The target is Polycomb group RING finger protein 1 from Sauria.

Target sequence: MASPPPGGPMAIAMRLRNQLQAVYKMDPLRNEEEVKVKMKELNEHIVCFLCAGYFIDATTITECLHTFCKSCIVKFLQTSKYCPLCSTKIHETQPLLNLKLDRVMQDIVYKLVPGLQESK

Starting binder sequence: GQEEMIDAIVDVFVEEFRAFPEYSDYIEFFARRVFGQYARQAGESAEERRRLFQRMEDRFRRRLREAQQ

Predicted complex (target, then binder):
């Protein structure tokens, strides 16, 4: 059985699963610093590319499915009509029409980052 | 084919949920990230990408409900 090809979606799924398992299997009472490092690595996947902070009002571009903070993407699109991550044209003239608030994603982020909802 | 790849990807996270249900929020988050990555790679149009993502998410949530019985 060969490994999945590097960089394909199955390889990404297996890598993320392995990162999650590394966190699950740690004993935080015995390895506090290592647990902090692993949790930080996992949590970096829940940050906005534009501000490097956790998603606030997570907003997804319907054309490419990339997600950003609402305020970040709205500000960025004042001077562009392309996705900041993949350069997909969002709309011919009005990029805000193809943004969707992603409440499912935001609810997950609030669960993963205690205190975030209160600090906004 | 595409259906087999979708099932394989969804199964990764369903199996993770069965093994570690207390981490379901993390599992769901990363599943959605991977579903988006697959949809971007496999979909040739925005409509197809949205359909693929939604189909993967629906299948994942159905399988999670079944696993919680």

All structures and binding effects described here were predicted by computer, not measured.

## Round 1: Y26V

The Y26V mutant was predicted to bind less avidly than the starting design, and was dropped. Y26, in the binder's second helix, had rested against target L20, M39, L42 and L112 and hydrogen-bonded to N43. The variant could not be placed reliably, but valine probably lacked the reach to fill that site, and it has no hydroxyl.

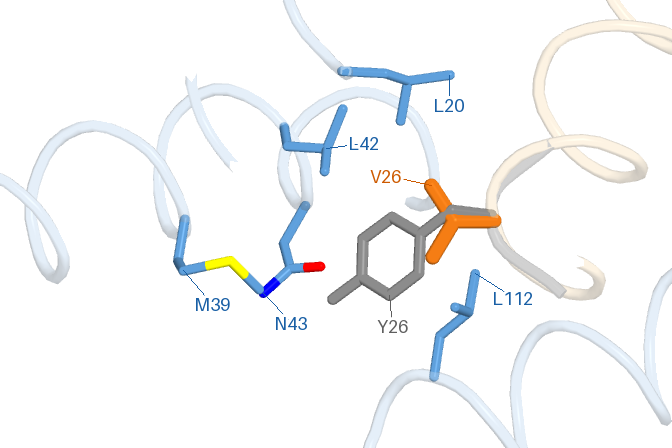
Y26V overlaid on the earlier pose near target L20, M39, L42, N43 and L112, with the old side chain gray, the new one orange and target residues blue. Dashes in these pictures mark polar contacts in a single prediction; the text counts only contacts that most of the models share.

## Round 2: R32Q

R32Q left the predicted hold looser than that of the starting design, which stayed. Binder R32 had formed a salt bridge with target D102 and leaned on V104. The new binding mode was uncertain, though neutral glutamine could not have kept the charge pair.

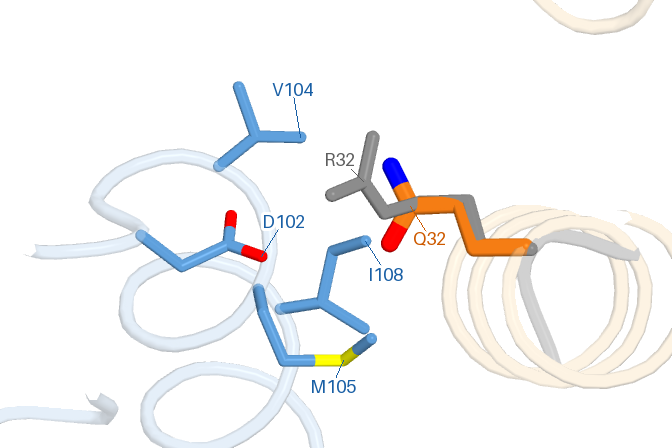
R32Q overlaid on the earlier pose beside target D102 and V104.

## Round 3: F13Y and F29L

With F13Y and F29L, the modelled hold tightened, and this became the best design so far. In the first helix, F13 had only touched target A13; tyrosine hydrogen-bonded to the backbone of A13 and R17 and met L20. Leucine kept all of F29's partners, target H45, I46, M105, I108 and L112, so that largely hydrophobic patch did not seem to need a ring. The new hydrogen bonds may explain the gain, but neither substitution was tested alone.

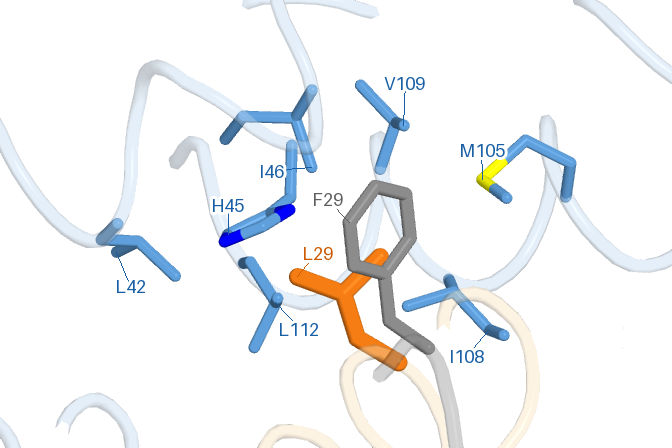
F29L among target H45, I46, M105, I108 and L112.

## Round 4: Y23R and L29E

Y23R with L29E probably made a far worse binder than the best design so far, and was discarded. Binder Y23, in a loop, had lain against target Y24 and hydrogen-bonded to its backbone. No dependable pose emerged. Burying glutamate in L29's greasy site would be costly, although the arginine may also have hurt.

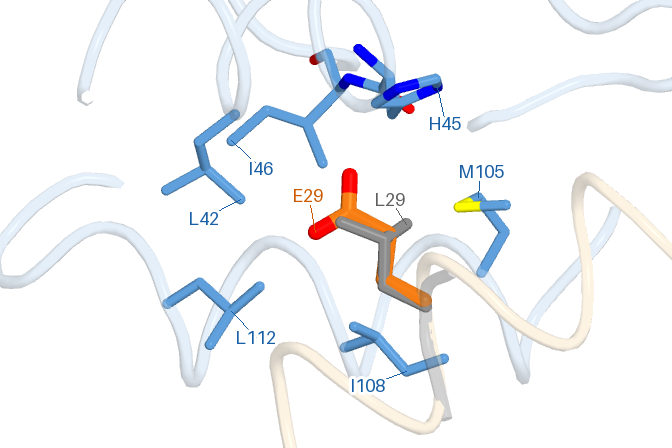
L29E overlaid on the earlier pose near target I46, M105, I108 and L112.

## Round 5: I9A and Q37E

The complex with the I9A and Q37E variant was computed to be much tighter than with the best design so far, and both were kept. Binder position 9 traded contact with target A13 for P9, which binder I6 now reached too. Position 37 stayed against target I12 and added a salt bridge to R15. A closer fit of the first helix and the new charge pair could each have contributed.

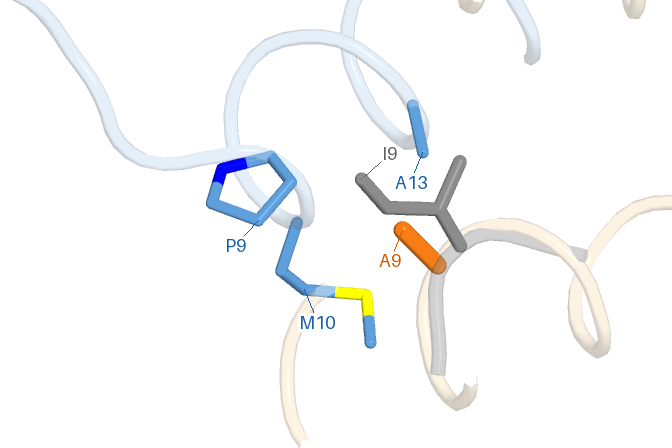
I9A beside target P9, M10 and A13.

## Round 6: V34M

The V34M mutant was expected to bind more avidly than the best design so far, and replaced it. Methionine touched the same target residues as valine: I12, A13 and L16. Its longer, flexible chain presumably filled that space better. Binder V12 also picked up target R17, and binder I27 met target Y24.

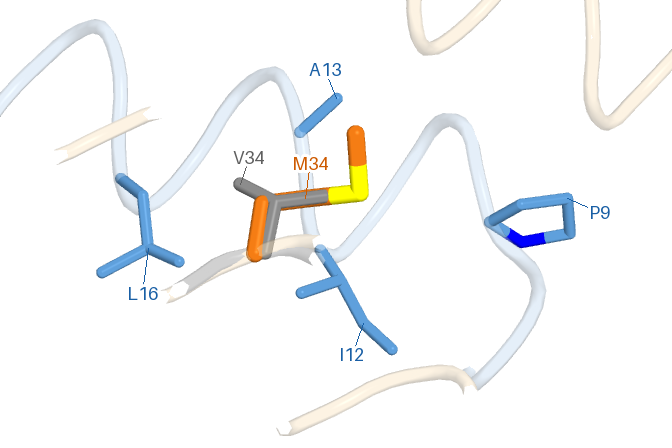
V34M against target I12, A13 and L16.

## Round 7: I27L and L29P

I27L and L29P left the predicted hold far looser, and neither was retained. Binder I27 had contacted target L20 and Y24, while L29 occupied the patch around target I46 and I108. The model could not settle on a pose. Proline, which lacks the backbone NH a helix needs, is the likelier culprit, but I27L was not tested separately.

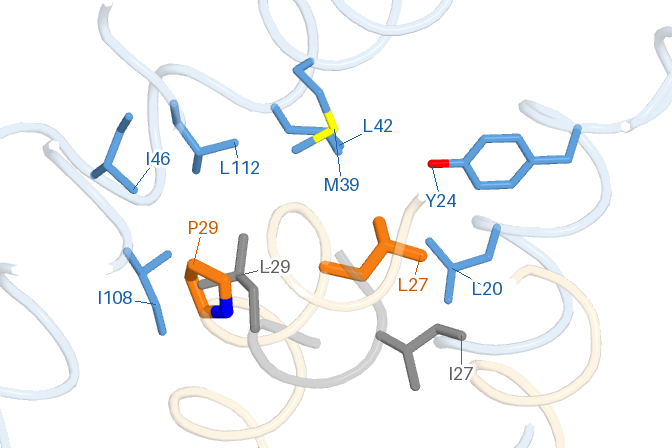
L29P and I27L with target L20, Y24, I46 and I108.

## Round 8: R32K

With R32K, the modelled hold loosened, so arginine stayed. Lysine kept the salt bridge to target D102 but lay against M105 instead of V104. Taken with the glutamine result, this suggested that charge alone was insufficient, and that arginine's reach and broad guanidinium group mattered.

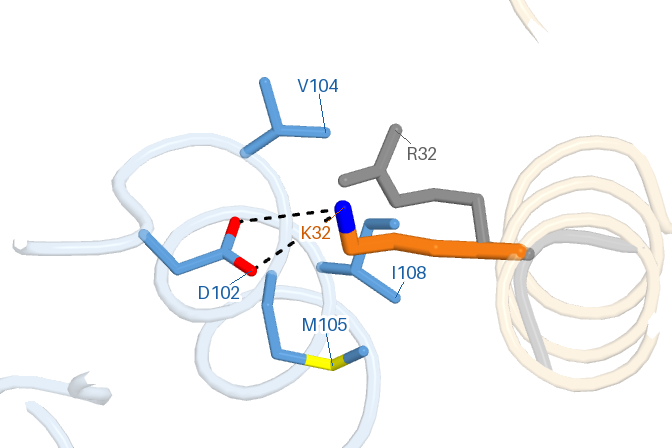
R32K near target D102, V104 and M105.

## Round 9: E16L and R33M

E16L with R33M was predicted to give a far worse binder, and was set aside. Binder E16 had formed a salt bridge with target R17 and hydrogen bonds to Q21 and Y24. Leucine could make none of these, merely touching target L16 and R17, and binder Y13 lost its backbone hydrogen bonds too. Methionine at 33 still met target H45, as arginine had. The lost polar network seems the likelier cause.

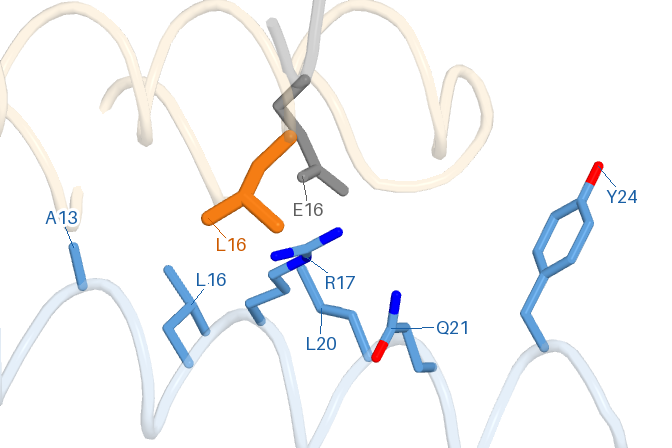
E16L near target L16, R17, Q21 and Y24.

## Round 10: I27F

The I27F complex was computed to be much weaker than that of the best design so far, so isoleucine remained. It had fitted against target L20 and Y24. With no trustworthy pose for the variant, I can only infer that the rigid ring was too bulky there.

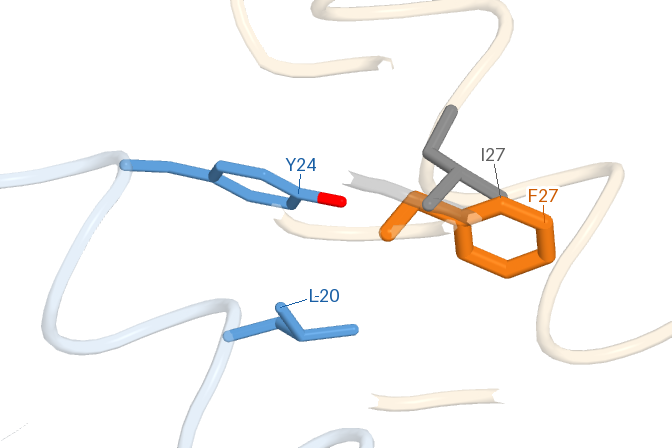
I27F beside target L20 and Y24.

## Round 11: F30L

The F30L mutant was expected to bind about as well as the best design so far, and was not adopted. Leucine kept target Q19, L20, L42 and H45 but no longer reached L16. A smaller hydrophobic side chain apparently covered enough of this site.

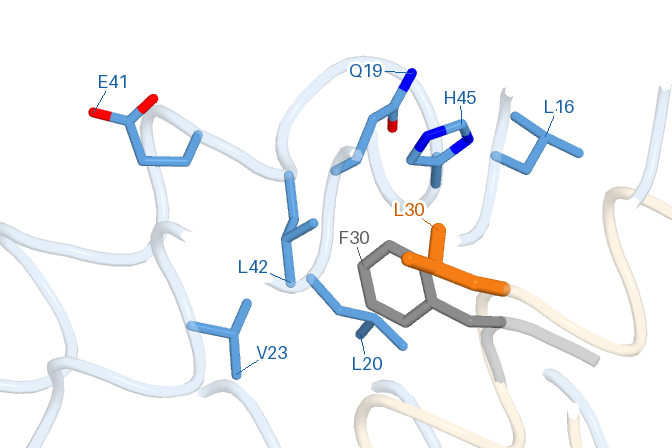
F30L among target L16, Q19, L20, L42 and H45.

## Round 12: Y23R and L29I

Y23R and L29I left the computed hold far looser, and both were dropped. Arginine still lay against target Y24. Isoleucine kept target I46, M105 and I108 but lost H45 and L112, perhaps because branching near the backbone suited the patch less well. Y23R was also present in round 4, so it could have contributed to both losses.

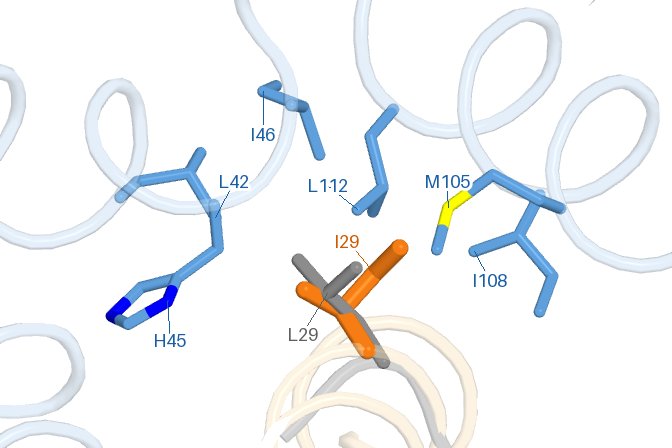
L29I with target H45, I46, M105, I108 and L112.

## Round 13: D25N and F53L

With D25N and F53L, the predicted hold loosened, and the pair was rejected. Asparagine stayed against target K111 and L112 but gave up the salt bridge to K111. In the third helix, leucine still touched target L65, as F53 had, while binder R50 lost its hydrogen bond to the backbone of target T62. Either substitution could have been responsible.

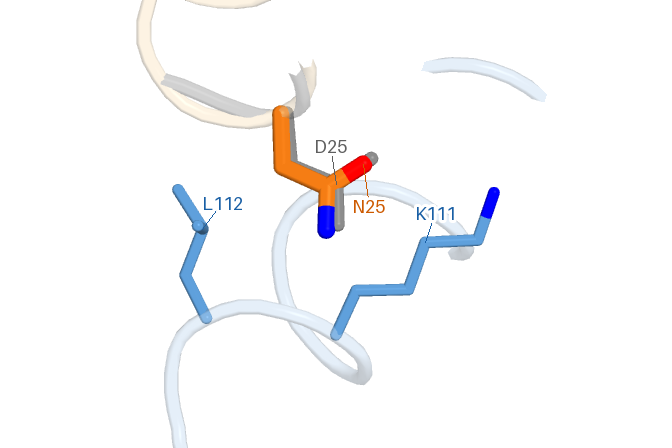
D25N beside target K111 and L112.

## Round 14: M34Y

M34Y probably made a far worse binder, and methionine was retained. Tyrosine kept target I12 and A13 but touched P9 instead of L16. Both valine and methionine had reached L16, so the ring was plausibly too large and stiff to settle into that space.

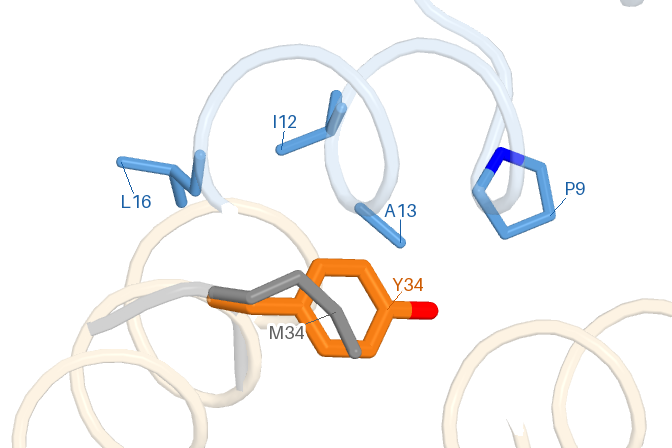
M34Y near target P9, I12, A13 and L16.

## Round 15: A9E and R50L

The variant with A9E and R50L was modelled as binding much less tightly, and went no further. Glutamate left target P9 for a salt bridge with R17, and binder Y13 lost its contacts with target A13. Binder R50 had paired with target E63 and hydrogen-bonded to the backbone of T62; leucine made no stable contact. The new salt bridge apparently could not offset the losses at the two sites.

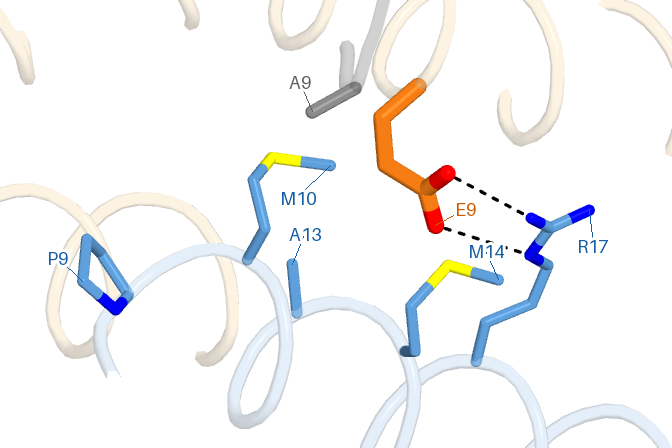
A9E near target P9, A13 and R17.

## Round 16: E16D

The E16D mutant was predicted to bind more avidly than the best design so far, and took its place. Aspartate kept the salt bridge to target R17 and the hydrogen bond to Y24, but not the one to Q21. Binder Y23 and Y26 gained contact with target M39, while binder D25 lost its salt bridge to target K111. The shorter acid may have let the neighboring loop settle closer, though the contacts do not clearly explain the gain.

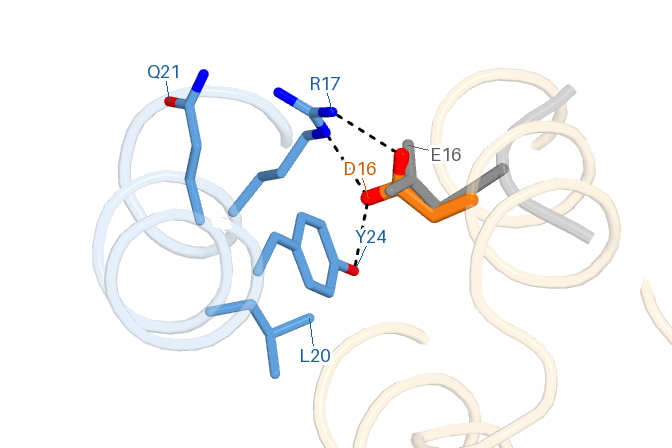
E16D with target R17, Q21 and Y24.

## Round 17: Y38R and E57D

Y38R and E57D left the predicted hold far looser, and were not kept. Binder Y38 had covered target G8, P9 and I12, whereas E57 had only grazed target V104. The variant's pose was unresolved, but replacing a ring with a charge on that nonpolar surface seems the likelier problem.

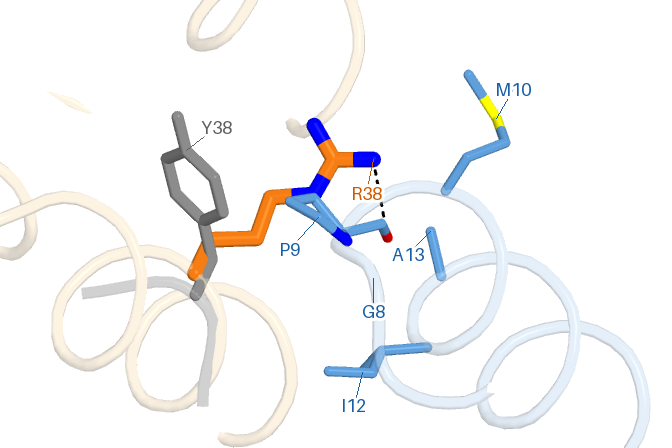
Y38R near target G8, P9 and I12.

## What the target wants

The best design overall came from round 16. It carried A9, Y13, D16, L29, M34 and E37, and was predicted to bind far better than the start, with a confidently modelled interface.

Final binder sequence: GQEEMIDAAVDVYVEDFRAFPEYSDYIELFARRMFGEYARQAGESAEERRRLFQRMEDRFRRRLREAQQ

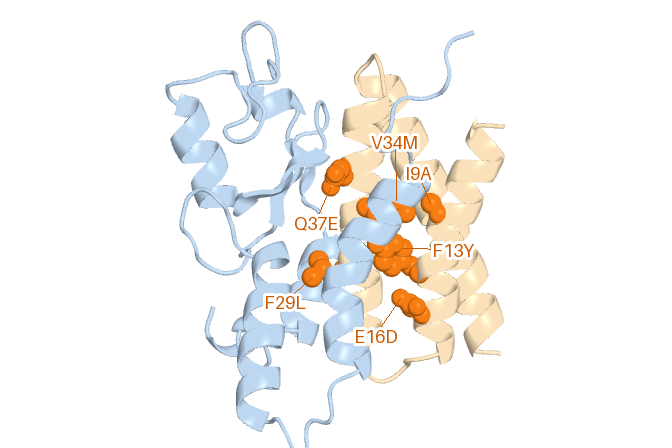
The final complex, with the target pale blue, the binder pale orange and side chains that differ from the start as orange spheres.

The predictions favor a well-fitted hydrophobic face on the binder's second helix: tyrosine at 26 for target L42 and N43, isoleucine at 27 for L20, leucine at 29 for the I46 and I108 patch, phenylalanine or leucine at 30, and methionine at 34 for I12 and L16.

Around that face, they favor binder aspartate at 16 for target R17 and arginine at 32 for D102. Evidence from paired substitutions alone supports binder A9 and Y38 against target P9, Y13 along the target backbone, Y23 against target Y24, E37 opposite R15 and R50 opposite E63.

They disfavor rings at binder positions 27 and 34, valine at 26, and glutamine or lysine at 32. Less certainly, they argue against charge or proline at 29 and against stripping the charge from 16 or 50.